# Mutating a minibinder against a GIY-YIG nuclease family protein

The target is a GIY-YIG nuclease family protein from Gammaproteobacteria.

Target sequence: MWSLYLVRTACDRLYTGITTDVERRFRQHSKGRGAKALRGKGPLTLEFHTPIGDRAQASRVEYRVKQLTRAQKEAVLIRQALPEHCLEPL

Starting minibinder: SELERAFWRALREALDRIERAAAEGGEASRREIRRNLRRVGRLLSALRELGIDLRPFLALVEERASRVPDPESARALRRLVEDMRREQ

Modelled complex:
């Protein structure tokens, strides 16, 4: 089971990722052992996560979520739900 | 709309937290206020980018600023409203 997540940095940037274990991956990021883009950007906040499915499905969702504007990502956080178009099959 | 209602609830919650923290004082309260002032700013910016009418939201922020007992917090909220109105 792959999940999509959104992390907020201290500089107020939102980062999109996928993982099979959200808590473990977030700890890795927080300790500076995760994504290069998040190193030194703490404190980090895990703002959102949701299960998606297999790796291929999660990768497609990740790509679509990365295309959202900042305001659209903020709407995701407020609603705690992805837009339907991000979840649609190919 | 459902999205507008969600933003309204989130904005009210952030303002409520500022008001409660402003009444208490101390370092933890100042951190809570700063966190929620940032959240108010983010919510207003997102509403504008989404093309949602800011007027009722700005009116709420302005009203709440008049009731916050801490002068610094009240000024910060009024500044947010002024900044958003200048760019309308």
């Amino acid at each position: 089971m792959w999940s999509l997540y959104l992390v907020r940095t201290a500089c107020d940037r939102l980062y999109t990722g996928i993982t099979t274990d959200v808590e473990r991956r977030f700890r890795q990021h927080s300790k500076g052992r995760g994504a290069k883009a998040l190193r030194g950007k703490g404190p980090l906040t895990l703002e959102f996560h949701t299960p998606i499915g297999d790796r291929a499905q999660a990768s497609r969702v990740e790509y679509r979520v990365k295309q959202l504007t900042r305001a659209q990502k903020e709407a995701v956080l407020i609603r705690q739900a992805l837009p339907e178009h991000c979840l649609e099959p190919l | 709309s459902e999205l507008e209602r969600a933003f309204w609830r989130a904005l009210r919650e952030a303002l409520d937290r500022i008001e409660r923290a402003a009444a208490e004082g101390g370092e933890a309260s100042r951190r809570e206020i700063r966190r929620n002032l940032r959240r108010v700013g983010r919510l207003l910016s997102a509403l504008r980018e989404l093309g949602i009418d800011l007027r009722p939201f700005l009116a709420l922020v302005e009203e709440r600023a008049s009731r916050v007992p801490d002068p610094e917090s009240a000024r910060a909220l009024r500044r947010l409203v002024e900044d958003m109105r200048r760019e309308q």

Every structure and every verdict on binding here comes from a computed prediction of the interface, not from measurement.

## A6M

Q: What does A6M, in the binder's first helix, do to the starting design?

A: The modelled interface is about as good as before. Binder Ala6 only grazes target Ile78, whereas the longer methionine lies against target Ile78 and Arg79. The added contact brings no clear advantage, so the starting design remains the current lead.

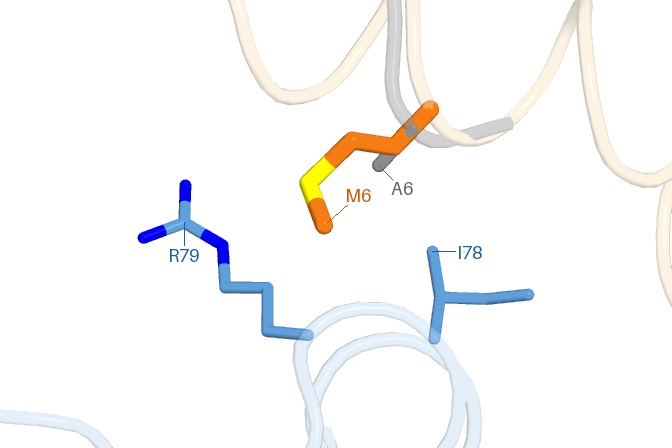
A6M beside target Ile78 and Arg79, with the old side chain gray, the new one orange and the target's residues blue. These views use one predicted model apiece and draw its polar contacts as dashes; the discussion ignores those that don't recur across predictions.

## S45R

Q: How does S45R, in the second helix, compare with the current lead?

A: Predicted binding is essentially unchanged. Neither serine nor arginine at binder position 45 keeps a lasting contact with the target, which may be why the extra length and positive charge matter little. The mutation is not kept.

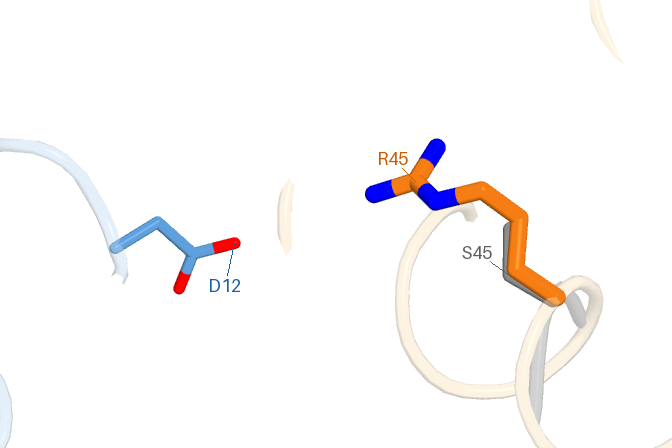
S45R on the binder, with target Asp12.

## D83E

Q: What comes of D83E, in the fourth helix?

A: The modelled interface holds level, and the current lead stays. The mutation lengthens an acidic side chain that has no stable target contact in either form. Elsewhere, binder Ala10 settles against target Ile78, without evident benefit.

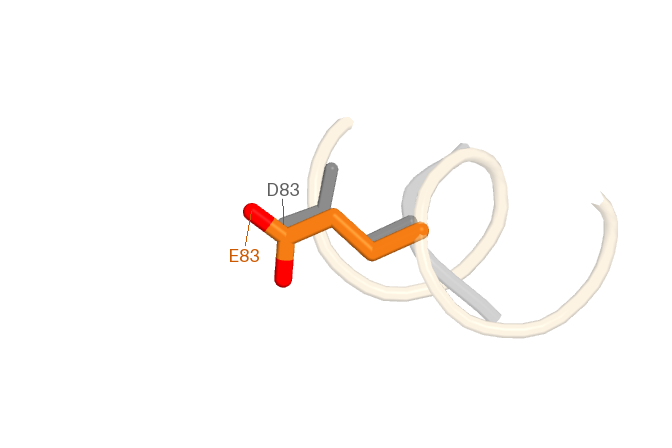
D83E, with no target residue near enough to be drawn.

## F7V

Q: How does the first-helix mutant F7V fare?

A: It is predicted to bind much more weakly. Binder Phe7 rests on target Ile78, and with valine the binder can no longer be placed reliably. The short, branched side chain probably cannot cover the hydrophobic surface that the ring reaches. Phe7 stays.

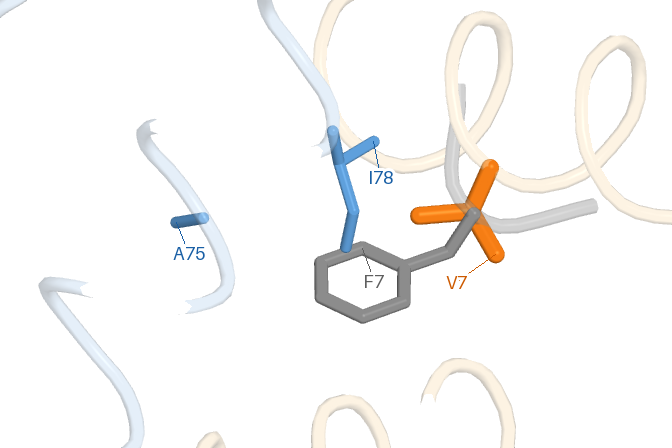
F7V next to target Ala75 and Ile78.

## A46S

Q: What happens when A46S adds a hydroxyl in the second helix?

A: Little changes in predicted binding. Binder Ala46 sits against target Ala71 and Glu74, while serine retains only the Ala71 contact. Serine seems small enough to be tolerated here, but the current lead keeps its alanine.

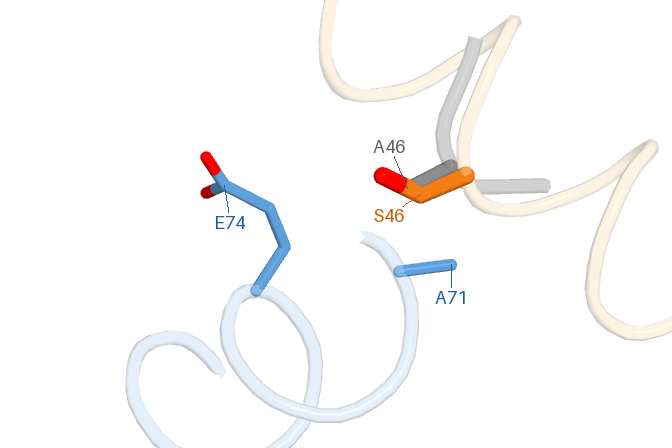
A46S facing target Ala71 and Glu74.

## F7Y/A10K/E49Q

Q: What is the joint effect of F7Y/A10K/E49Q, spanning the first two helices?

A: The modelled interface deteriorates sharply, and the mutant is dropped. In the current lead, binder Phe7 contacts target Ile78, binder Ala10 brushes that same residue, and binder Glu49 meets target Ala71. The mutant has no dependable docking arrangement. A new hydroxyl and a charged lysine may suit the nonpolar Ile78 poorly, but the loss cannot be assigned to any one mutation.

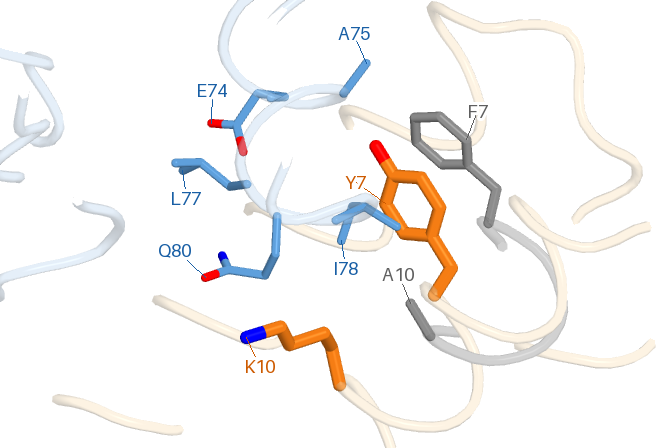
F7Y and A10K, with target Glu74, Ala75, Leu77, Ile78 and Gln80.

## E49T

Q: Where does E49T, in the second helix, leave the design?

A: The mutant is predicted to bind more weakly and is set aside. Binder Glu49 leans on target Ala71, but the threonine model is too uncertain to show what replaces that contact. Threonine branches close to the backbone and tends to fit helices poorly, which is one possible cause.

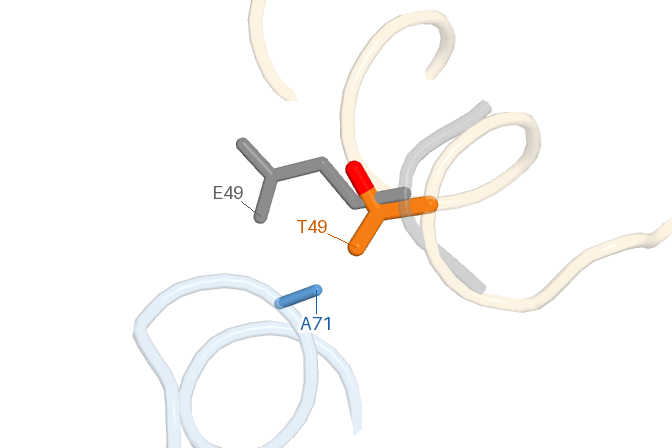
E49T beside target Ala71.

## R42K

Q: What follows from R42K, which exchanges one positive side chain for another in the second helix?

A: Predicted binding becomes far weaker. Binder Arg42 forms a salt bridge with target Asp12 and lies against target Arg8 despite their like charges. Lysine leaves the binder's placement unresolved. Charge alone appears insufficient: arginine's flat guanidinium group can stack on another arginine while hydrogen bonding to a carboxylate, which lysine cannot readily mimic. Arg42 is retained.

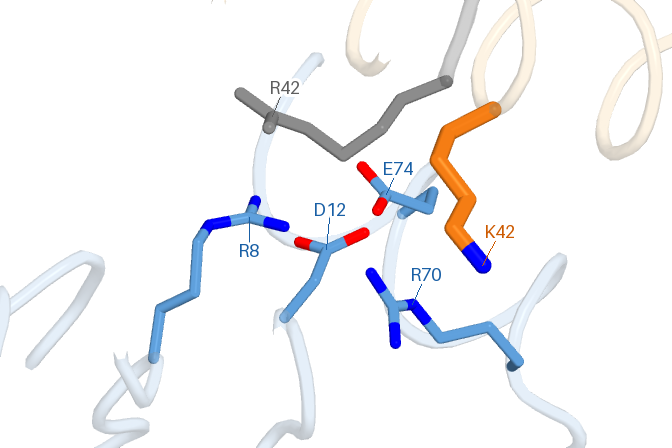
R42K among target Arg8, Asp12, Arg70 and Glu74.

## E49P

Q: How does the second helix respond to E49P?

A: The modelled interface improves greatly, and this mutant becomes the current lead. Binder Pro49 contacts target Ala71, just as glutamate does. The gains appear elsewhere, with binder Leu3 now reaching target Ala75 and binder Leu50 reaching target Gln72.

Proline restricts the backbone and lacks the amide hydrogen used in helical hydrogen bonds, so it often disrupts a helix. Here it may adjust the local shape in a way that seats the leucines better.

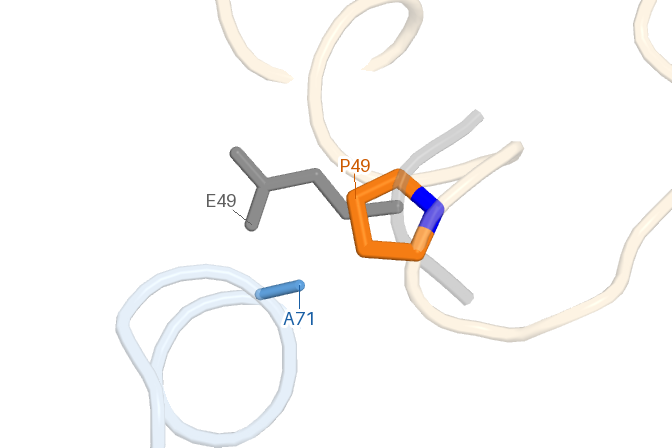
E49P next to target Ala71.

## S45R with Pro49

Q: What does S45R do now that the binder carries Pro49?

A: The mutant is predicted to bind about as tightly as the current lead. Binder position 45 again has no persistent target partner as either serine or arginine, so the result fits a peripheral site. Only E49P is carried forward.

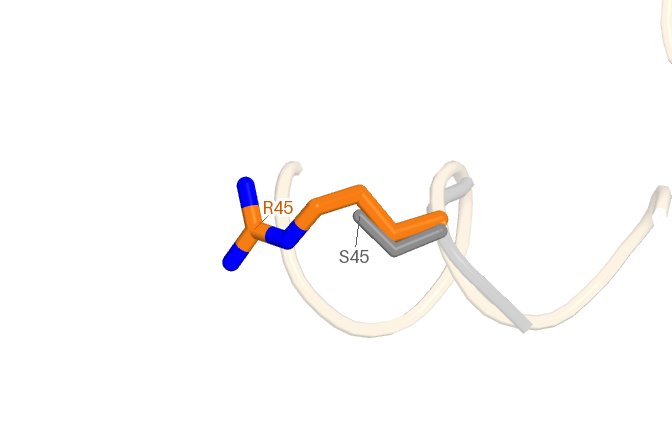
S45R, with no target residue within drawing range.

## R42K with Pro49

Q: And what about R42K in the Pro49 design?

A: There is a large deterioration in the modelled interface. Binder Arg42 here nestles against target Arg8, Asp12 and Glu74, keeping its salt bridge to Asp12, while the lysine mutant yields no trustworthy complex. The gain from Pro49 apparently cannot cover for the loss of arginine, and the current lead stands.

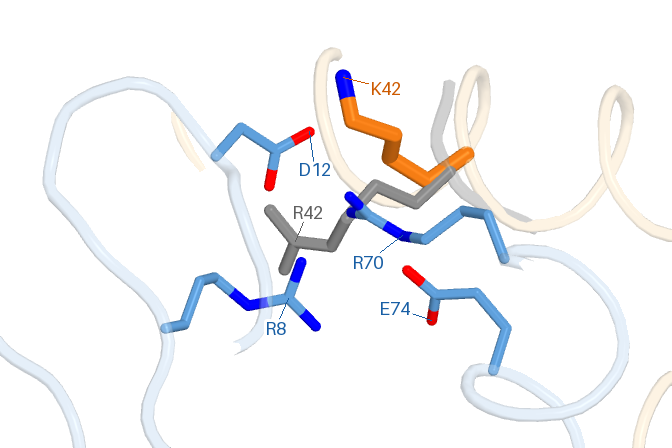
R42K with target Arg8, Asp12, Arg70 and Glu74 around it.

## A6M/L43M/S45R

Q: How does A6M/L43M/S45R, across the first two helices, turn out?

A: It is predicted to bind more tightly and takes over as the current lead. Binder Met6 trades alanine's faint touch on target Ile78 for packing against target Arg79. Binder Met43 keeps leucine's contact with target Ile78, and binder Arg45, unlike serine, just reaches target Asp12. Binder Leu50 also picks up target Ala75.

A flexible methionine might mould to Ile78 better than leucine does. However, although A6M and S45R are each neutral in earlier designs, L43M is not tested alone, so the credit belongs to the combination.

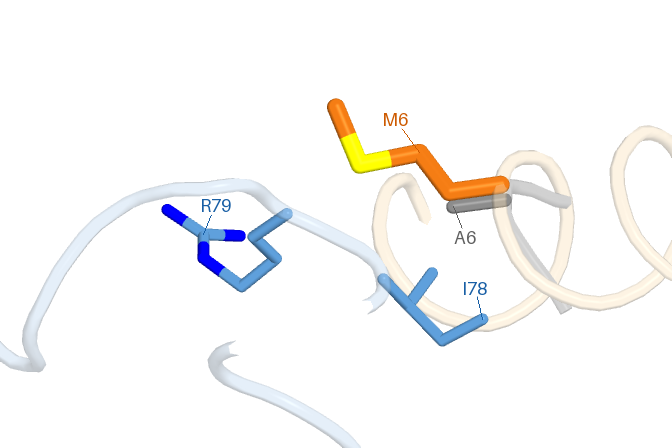
The A6M mutation beside target Ile78 and Arg79.

## P69R

Q: What is the effect of P69R, in a binder loop?

A: The modelled interface deteriorates, so Pro69 stays. Neither proline nor arginine at this binder position engages the target consistently, and the contacts do not explain the result. Proline's rigidity may help the loop hold the binder's helices in place.

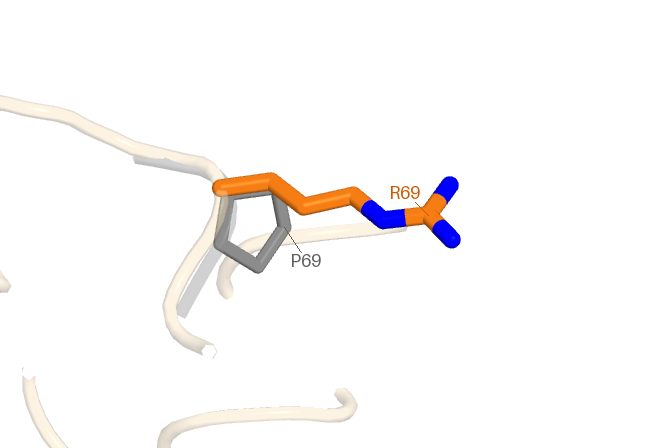
P69R, with no target residue close enough to appear.

## R42K with Met6, Met43, Arg45 and Pro49

Q: How does R42K fare when the binder also has Arg45 nearby?

A: Once more, the mutant is predicted to bind far more weakly and is discarded. Binder Arg42 pairs with target Asp12 and presses against target Arg8 and Glu74, close to the positive charges of target Arg8 and Arg70. With lysine, no convincing binding mode emerges. Binder Arg45 does not seem able to stand in for it.

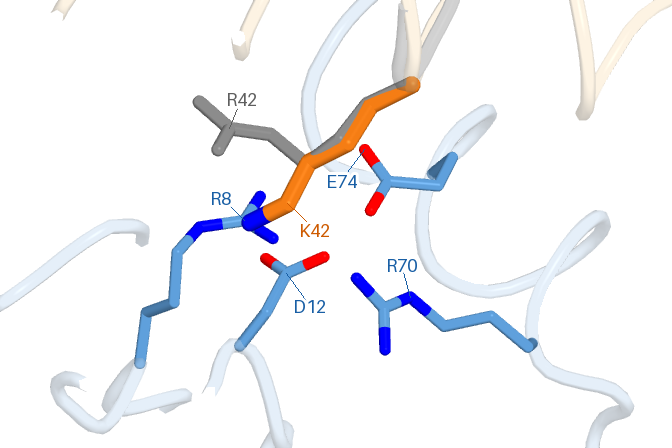
R42K laid onto the earlier design's pose, with target Arg8, Asp12, Arg70 and Glu74.

## P49G

Q: What happens when P49G removes the side chain at this second-helix position?

A: The modelled interface improves, making this mutant the current lead. Binder Gly49 only skims target Ala71, where proline makes fuller contact, and binder Leu50 loses its contact with target Ala75.

These losses do not account for the gain. Glycine and proline both outperform glutamate here, whereas threonine falls behind it. Since glycine and proline are the strongest helix breakers, a departure from regular helical geometry may matter more than side-chain packing.

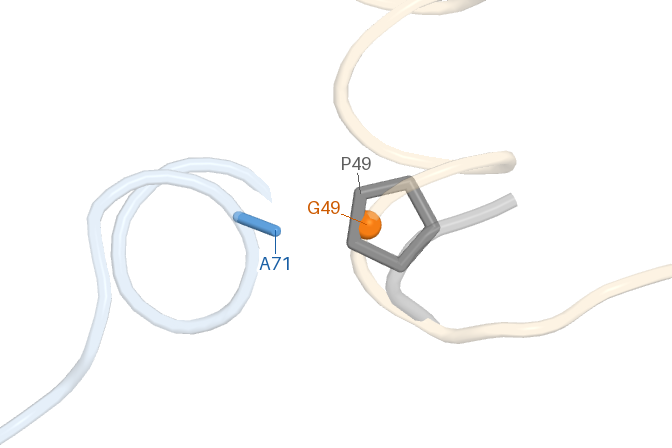
P49G beside target Ala71.

## M6Y

Q: What does an aromatic ring, introduced by M6Y, do in the first helix?

A: Predicted binding weakens greatly. Binder Met6 runs alongside target Arg79, but the tyrosine mutant cannot be positioned with any certainty. Alanine and methionine are both accommodated at this site, suggesting that a broad, rigid ring fits less easily than a small or flexible side chain. Met6 remains.

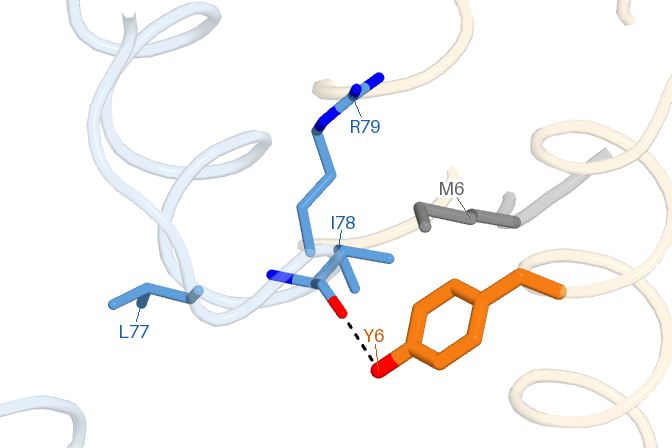
M6Y near target Leu77, Ile78 and Arg79.

## L3I/R42E/A46G

Q: How does L3I/R42E/A46G, in the first two helices, compare with the current lead?

A: Its modelled interface deteriorates severely, and none of the mutations is kept. In the current lead, binder Leu3 contacts target Ala75 and Arg79, binder Arg42 bridges to target Asp12, and binder Ala46 meets target Ala71 and Glu74. The mutant has no reliable placement. Reversing the charge opposite Asp12 is a plausible cause, given the R42K results, but altered branching at position 3 and the lost methyl group at position 46 may contribute.

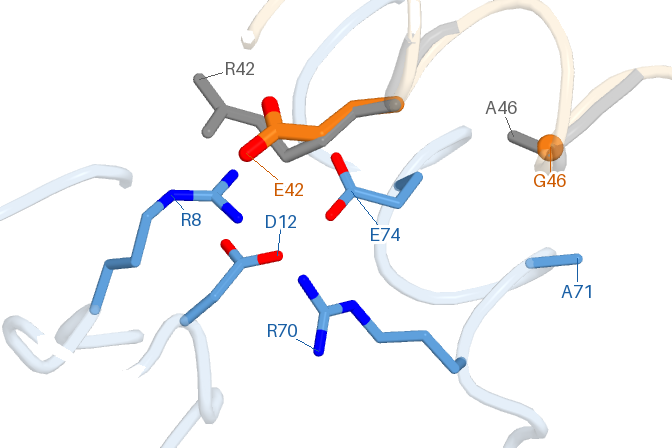
R42E and A46G laid onto the earlier design's pose, with target Arg8, Asp12, Arg70, Ala71 and Glu74.

## L3D

Q: What results from L3D, which puts an acid early in the first helix?

A: The mutant is predicted to bind more weakly, so the current lead keeps Leu3. Binder Asp3 forms a salt bridge with target Arg79 in place of leucine's packing against target Ala75 and Arg79, and binder Ala10 gains contact with target Ile78. The ion pair probably fails to repay the lost nonpolar contact and the cost of stripping water from charged groups.

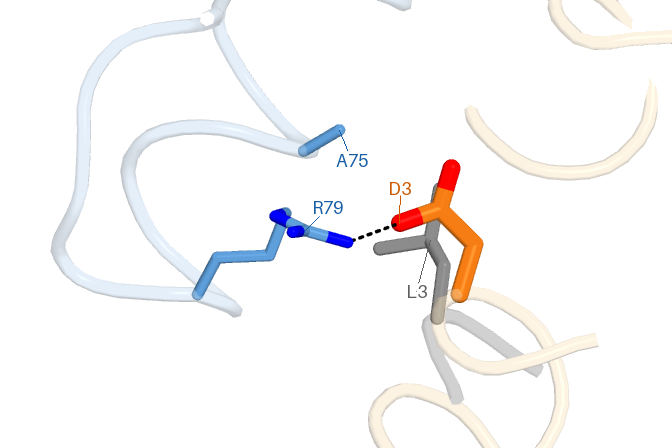
L3D facing target Ala75 and Arg79.

## A6M/L43M/S45R/E49G and what the target wants

The best design overall carries A6M/L43M/S45R/E49G. It is predicted to bind far more tightly than the starting design, and its interface is modelled with confidence.

Final sequence: SELERMFWRALREALDRIERAAAEGGEASRREIRRNLRRVGRMLRALRGLGIDLRPFLALVEERASRVPDPESARALRRLVEDMRREQ

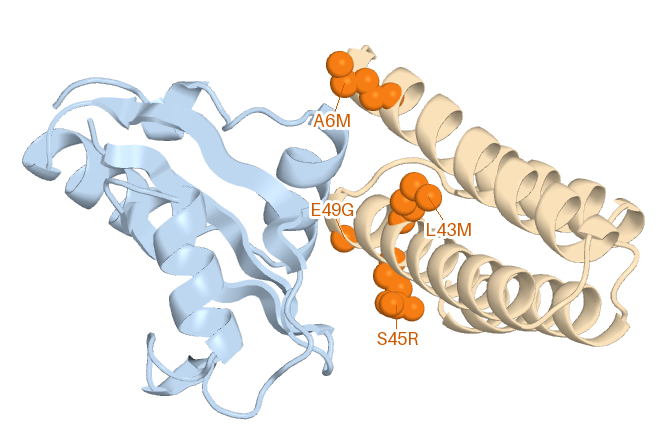
The whole final complex, with the target pale blue, the binder pale orange and the side chains that differ from the start as orange spheres.

The predictions favor nonpolar side chains along the target's helical surface from Ala71 to Arg79. From the binder's first helix, Leu3 covers target Ala75 and Arg79, Met6 meets target Arg79, and Phe7 rests on target Ala75 and Ile78. From its second helix, Met43 contacts target Ile78, the small Ala46 fits against target Ala71 and Glu74, and Leu50 lies on target Ala71 and Gln72.

They also favor arginine specifically at binder position 42, paired with target Asp12 and lying against target Arg8. At binder position 49 they prefer glycine, followed by proline, possibly for reasons of backbone shape. Binder positions 45 and 83 tolerate the mutations tried, and position 46 accepts serine.

In the binder, the predictions argue against lysine at 42, valine at 7, tyrosine at 6, threonine at 49 and aspartate at 3, even though that aspartate makes a salt bridge. They also favor keeping the loop's Pro69 over arginine, so a residue without a lasting target contact is not necessarily free to change.